Biochemist: The target is a core-binding (CB) domain-containing protein from Thermoprotei: MKELILLLAREQGGKEPVKISYRDYLNILSDIKKSTPLDLEVKKIYNAYVEKYVNELVTTRILKILKNKNIPKNTIDSEILKFLNAIIKVYTAILQGKILVSNDYRIPVKVLKNYILDQTIARELKIPQKLKKGEVVLMPLRIALPLHILGFVEVEF

The starting nanobody, numbered sequentially, is: QVQLVESGGGLVQAGGSLRLSCAASRSDDDIDPHGWYRQAPGKQRELVADITTYGKTKYADSVKGRFTIARDNAKNTAYLQMNSLKPEDTAVYYCNADDEEKGGLQLWGQGTQVTVSS

The predicted pose of the binder on its target:
Amino acid sequence: MKELILLLAREQGGKEPVKISYRDYLNILSDIKKSTPLDLEVKKIYNAYVEKYVNELVTTRILKILKNKNIPKNTIDSEILKFLNAIIKVYTAILQGKILVSNDYRIPVKVLKNYILDQTIARELKIPQKLKKGEVVLMPLRIALPLHILGFVEVEF
Amino acid sequence: QVQLVESGGGLVQAGGSLRLSCAASRSDDDIDPHGWYRQAPGKQRELVADITTYGKTKYADSVKGRFTIARDNAKNTAYLQMNSLKPEDTAVYYCNADDEEKGGLQLWGQGTQVTVSS
Repeated sequence: MKELILLLAREQGGKEPVKISYRDYLNILSDIKKSTPLDLEVKKIYNAYVEKYVNELVTTRILKILKNKNIPKNTIDSEILKFLNAIIKVYTAILQGKILVSNDYRIPVKVLKNYILDQTIARELKIPQKLKKGEVVLMPLRIALPLHILGFVEVEF
Repeated sequence: QVQLVESGGGLVQAGGSLRLSCAASRSDDDIDPHGWYRQAPGKQRELVADITTYGKTKYADSVKGRFTIARDNAKNTAYLQMNSLKPEDTAVYYCNADDEEKGGLQLWGQGTQVTVSS
């Protein structure tokens, strides 16, 4: 796991999230696999340290997203980090009072595109089956966030 | 249409130094220069140096302690500092990069000649 430890050290030493190229990601996984001990007791300890270092890496990267640091283009986790950043921005806006949350955890969203939802899904979510562009709809937060990220609804209007 | 552009090659006397640079032909964050190979006449292309995005380096035994690979992430550029050059280092030096947008497709530069005279 030498490659993982080097990545973690670089991540901890800088202000921006470190770019993890696809080639380097594969190198890290290969090194972990090749360095895994055969002895079952030693293997358990090894796997616990791999998990510890991965958790430290993820935590450090997420903290940088909280500090609004730039996400490097073409890092293997760029899509995950972009989703986290969008979630953080919506959460911040909720706590600032810019987005009001109802007592059943719905937020108002402005529909950006005409849609016809699956009837069962619309019923379960208690939202209109036919979504019209420009319409304001109260949506469960768990649905509004993905639709906002995908560009189907607007949460600050 | 993106090409790797090597520079910094040339003729130098033994014991001298050269610095090779490699960058994409246009500014493009999708191209990740990371390595240098060389090919002498009549020999197979061999790895000289490689560097990861987190700074781990790898060198051919023949160049350890004399050559240093580095990255400039802001310029998306890889550098090879070659010190204490020997006639045996005479070769065409090729930059290697990955095109991250195209699933890590490997790209190669046209090569730059390095000639070390006695």

Structural biologist: All structures here are modeled, and every effect on binding is predicted rather than measured.

Biochemist: What happens with the binder swaps D30E and Y54W?

Structural biologist: D30, in CDR1, salt-bridges target K73 and hydrogen-bonds to N74. Y54, in CDR2, hydrogen-bonds to target E3 and lies against L6, L7, R10, D24 and I28. Predicted affinity falls, and neither swap is kept. The variant cannot be placed reliably; either larger side chain might fit poorly.

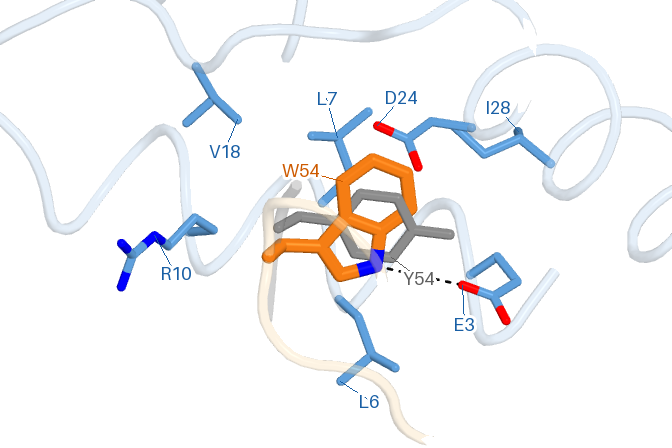
Y54W near target E3, L6, L7 and I28, with the old side chain gray, the new orange and target residues blue. Here and below, any dashes link polar atoms that lie close in one sampled model; the description keeps to bonds found in a majority of the models.

Biochemist: And K56S, in CDR2?

Structural biologist: K56 salt-bridges target E3 and touches L6. The swap is predicted to boost binding, making this the incumbent. Serine hydrogen-bonds to E3, and binder Y54 gains a hydrogen bond to target N27, although some bonds to target Y22 and R23 disappear. A smaller residue may let the loop settle better.

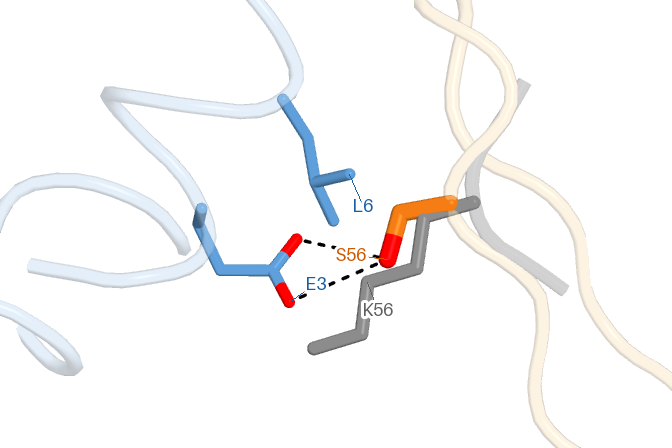
K56S beside target E3 and L6.

Biochemist: What does Y54K do?

Structural biologist: Y54 covers its helical patch, now bonding to both target E3 and N27. Lysine is predicted to be severely damaging. No dependable binding geometry emerges, but a flexible, charged chain probably replaces a ring poorly against leucines and isoleucine.

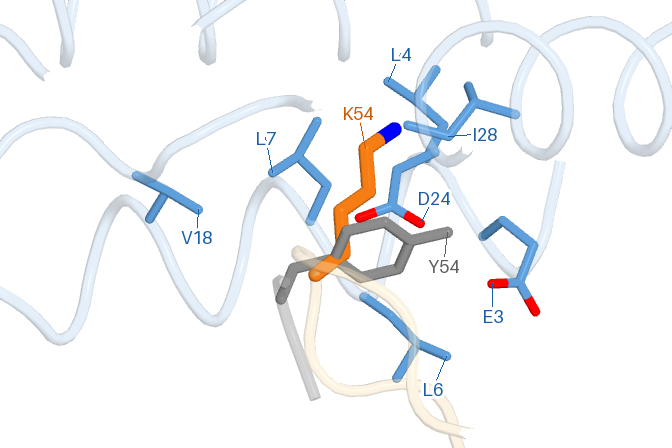
Y54K laid onto the earlier pose, near target E3, L6, L7 and I28.

Biochemist: How about D50L with D98N?

Structural biologist: D50, in CDR2, salt-bridges target R23, which D98 in CDR3 only grazes. The pair is far inferior by the score, with no trustworthy pose. Removing negative charge around the arginine is a plausible cause, though neither swap is isolated.

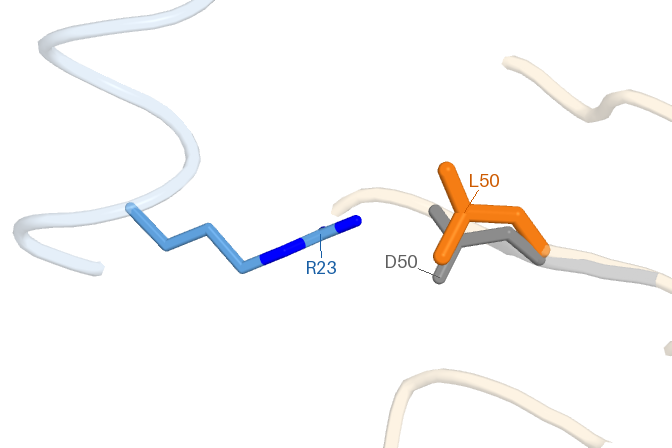
D50L laid onto the earlier pose, beside target R23.

Biochemist: And Y54F with D98E?

Structural biologist: Y54 hydrogen-bonds to target E3 and N27, while D98 skims R23. Predicted affinity falls. Phenylalanine keeps most of the packing but neither hydrogen bond, and glutamate only brushes target S21, Y22 and R23. The missing hydroxyl may matter, but D98E could share the blame.

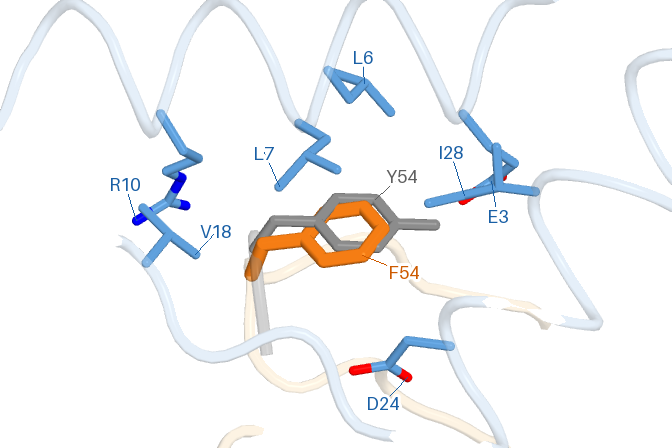
Y54F among target E3, L6, L7 and I28.

Biochemist: What about I51F, in CDR2?

Structural biologist: I51 has only marginal contact with target R23. The swap is predicted to diminish binding greatly, and the pose becomes uncertain. Contacts don't explain this; perhaps the ring disturbs the nanobody's own packing.

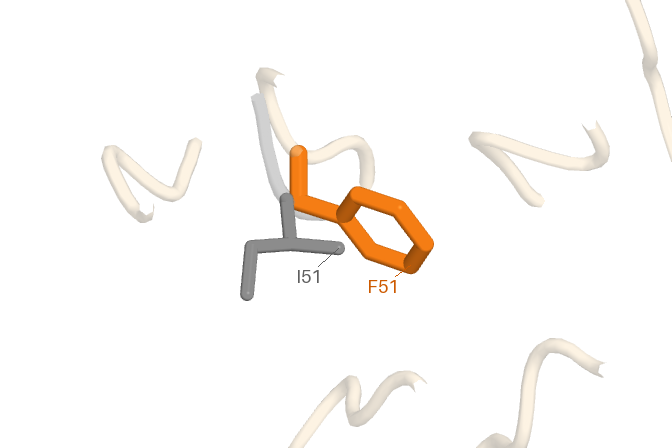
I51F, with no target residue close enough to draw.

Biochemist: How does E100D fare, in CDR3?

Structural biologist: E100 rests against target N74. The swap is predicted to be tolerated, with essentially no change, so the incumbent stays. Aspartate retains that contact and adds a salt bridge to target K19, whose benefit may be offset by the cost of shedding water.

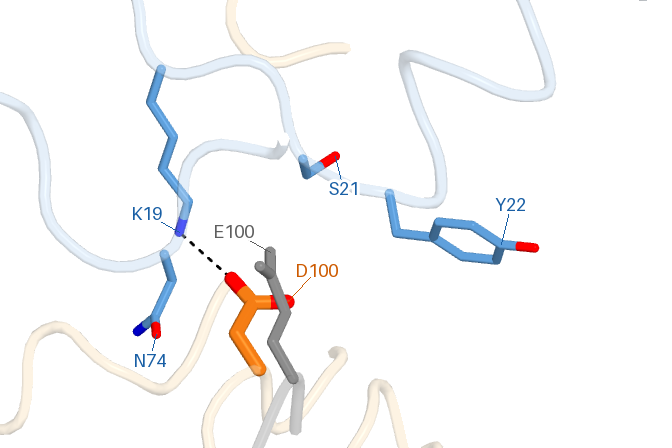
E100D near target K19, S21, Y22 and N74.

Biochemist: And D30H?

Structural biologist: D30 still bonds to target K73 and N74. Predicted affinity holds about level, and the incumbent stands. Histidine loses both bonds and merely grazes N74, suggesting that they contribute little net energy here.

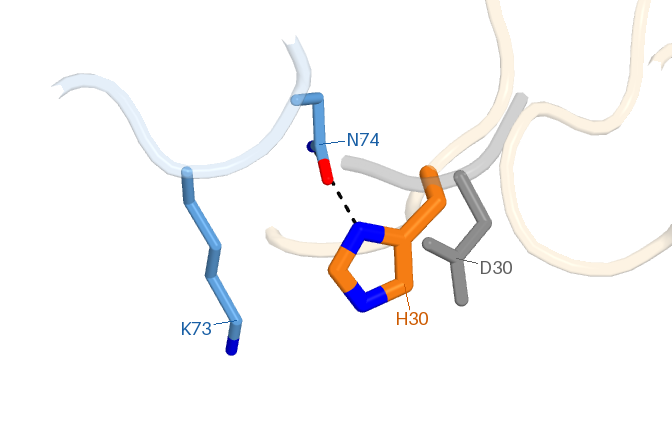
D30H beside target K73 and N74.

Biochemist: What if a step combines D30G and H34M, in CDR1?

Structural biologist: D30 has those same partners, and H34 leans on target R23. The combination is predicted to be very damaging, leaving no reliable pose. Glycine might loosen the loop, or methionine might suit the polar surroundings poorly.

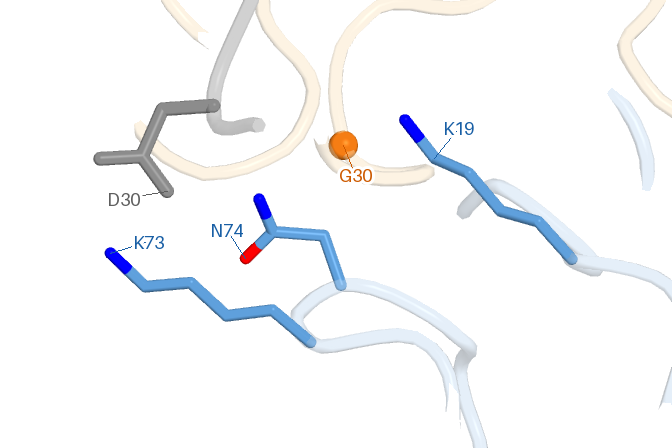
D30G laid onto the earlier pose, near target K19, K73 and N74.

Biochemist: What does S56Y do?

Structural biologist: S56 hydrogen-bonds to target E3. The variant is inferior by the score. Tyrosine instead lies against target E3 and L6, and binder Y54 loses its bond to target N27. That resembles the original lysine, supporting a preference for something small.

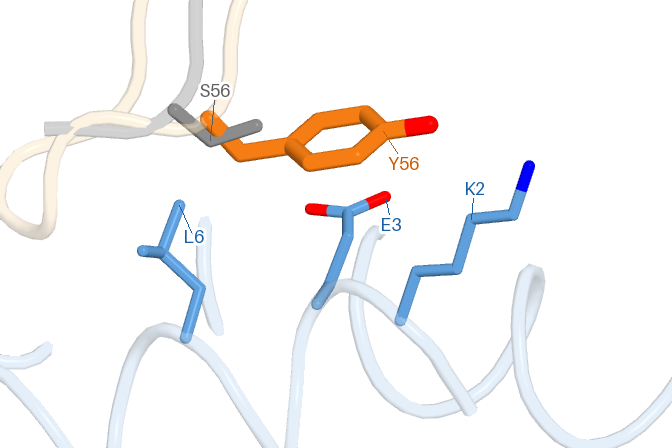
S56Y beside target K2, E3 and L6.

Biochemist: And Y54R?

Structural biologist: Y54 sits against target L6, L7 and I28 while bonding to E3 and N27. Predicted affinity falls steeply, and placement is uncertain. As with lysine, positive charge seems a poor substitute for the ring, despite the acidic target residues nearby.

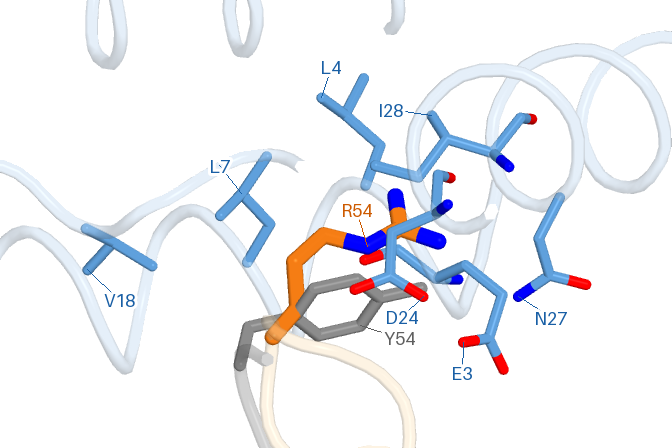
Y54R laid onto the earlier pose, near target E3, L7, D24 and N27.

Biochemist: How about H34Q?

Structural biologist: H34 contacts target R23. Glutamine is predicted to be advantageous and joins K56S in the incumbent. It keeps that contact and hydrogen-bonds to target S21 and D24, probably because its flexible amide can both donate and accept. Binder D30 and D32 also gain salt bridges to target K19.

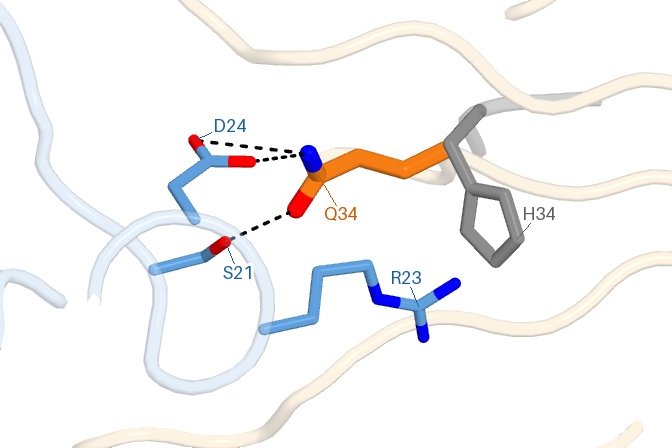
H34Q beside target S21, R23 and D24.

Biochemist: What about G35N in CDR1 with G104Q in CDR3?

Structural biologist: G35 lightly touches target R23, and G104 target Y22. The pair is predicted to diminish binding sharply. N35 still only skims R23, Q104 finds no lasting partner, and binder D30 loses bonds to target K19 and N74, despite gains elsewhere. Either glycine may permit a shape that larger residues disrupt.

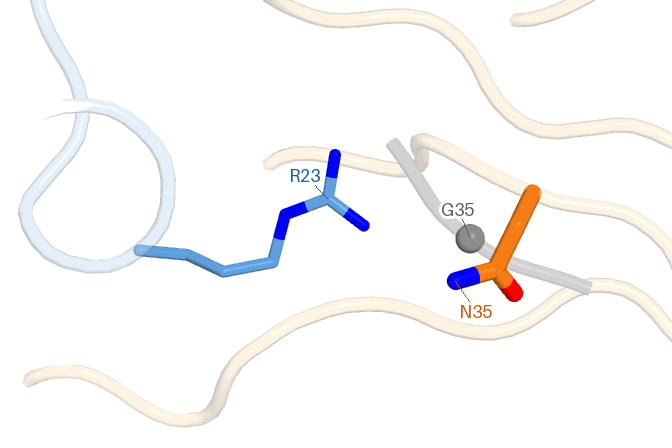
G35N beside target R23.

Biochemist: And I31K in CDR1 with N96I in CDR3?

Structural biologist: I31 brushes target N74, and N96 hydrogen-bonds to target R23. This step is far inferior by the score. K31 makes no persistent contact, I96 loses the hydrogen bond, and binder Q34 trades its bond with target D24 for one with R23. The cause could be this altered polar network, or added positive charge near a basic surface.

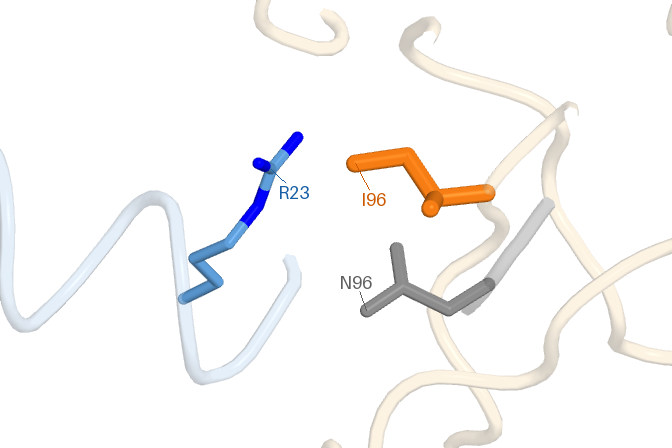
N96I beside target R23.

Biochemist: What happens with T52Y and E100V?

Structural biologist: T52, in CDR2, touches target D24. E100 now contacts target S21, Y22, N74 and T75, hydrogen-bonding to Y22 and N74. Predicted affinity rises, and both swaps enter the incumbent. Y52 spreads across target R23, D24 and N27. V100 gives up target Y22 but reaches I76 and keeps its backbone bond to N74. Binder D98 gains a backbone bond to N74 too, while binder Y54 loses its bond to target E3. Broader packing may explain the gain, but neither swap can be credited alone.

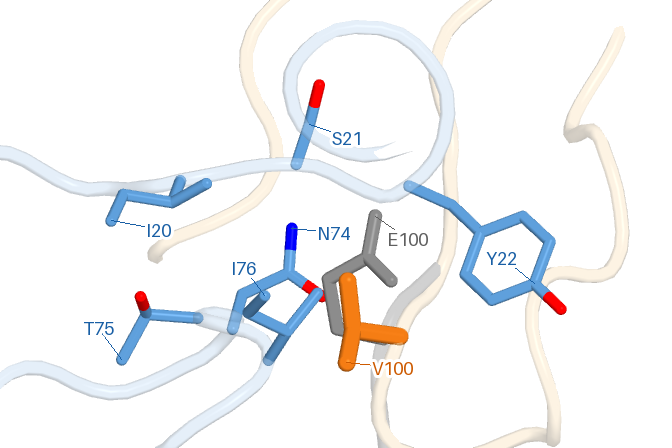
E100V among target S21, N74, T75 and I76.

Biochemist: Which design is best overall?

Structural biologist: The one carrying H34Q, T52Y, K56S and E100V. It is far superior to the start by the score, with moderate confidence in its modeled interface: QVQLVESGGGLVQAGGSLRLSCAASRSDDDIDPQGWYRQAPGKQRELVADIYTYGSTKYADSVKGRFTIARDNAKNTAYLQMNSLKPEDTAVYYCNADDVEKGGLQLWGQGTQVTVSS

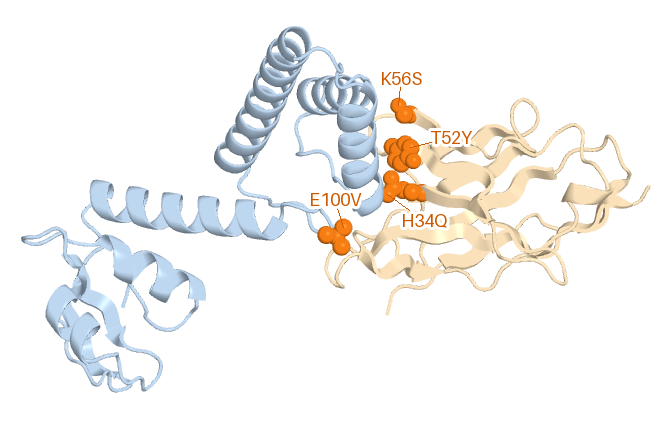
The final complex, with the target pale blue, the binder pale orange and side chains changed from the start as orange spheres.

Biochemist: So what does this target want from a binder?

Structural biologist: The predictions favor tyrosine at binder position 54, against target L6, L7 and I28, and a small polar residue at 56, facing target E3. Around target R23 they favor acidic and amide partners: binder D50, D98, N96 and Q34, the last also bonding to target S21 and D24. Tyrosine at 52 and valine at 100 are favored together for packing, while position 30 tolerates histidine.

They argue against positive charge at 54, an aromatic ring at 51 and bulk at 56. More tentatively, since those swaps came in pairs, they discourage stripping target R23 of its polar partners or replacing the binder's glycines at 35 and 104.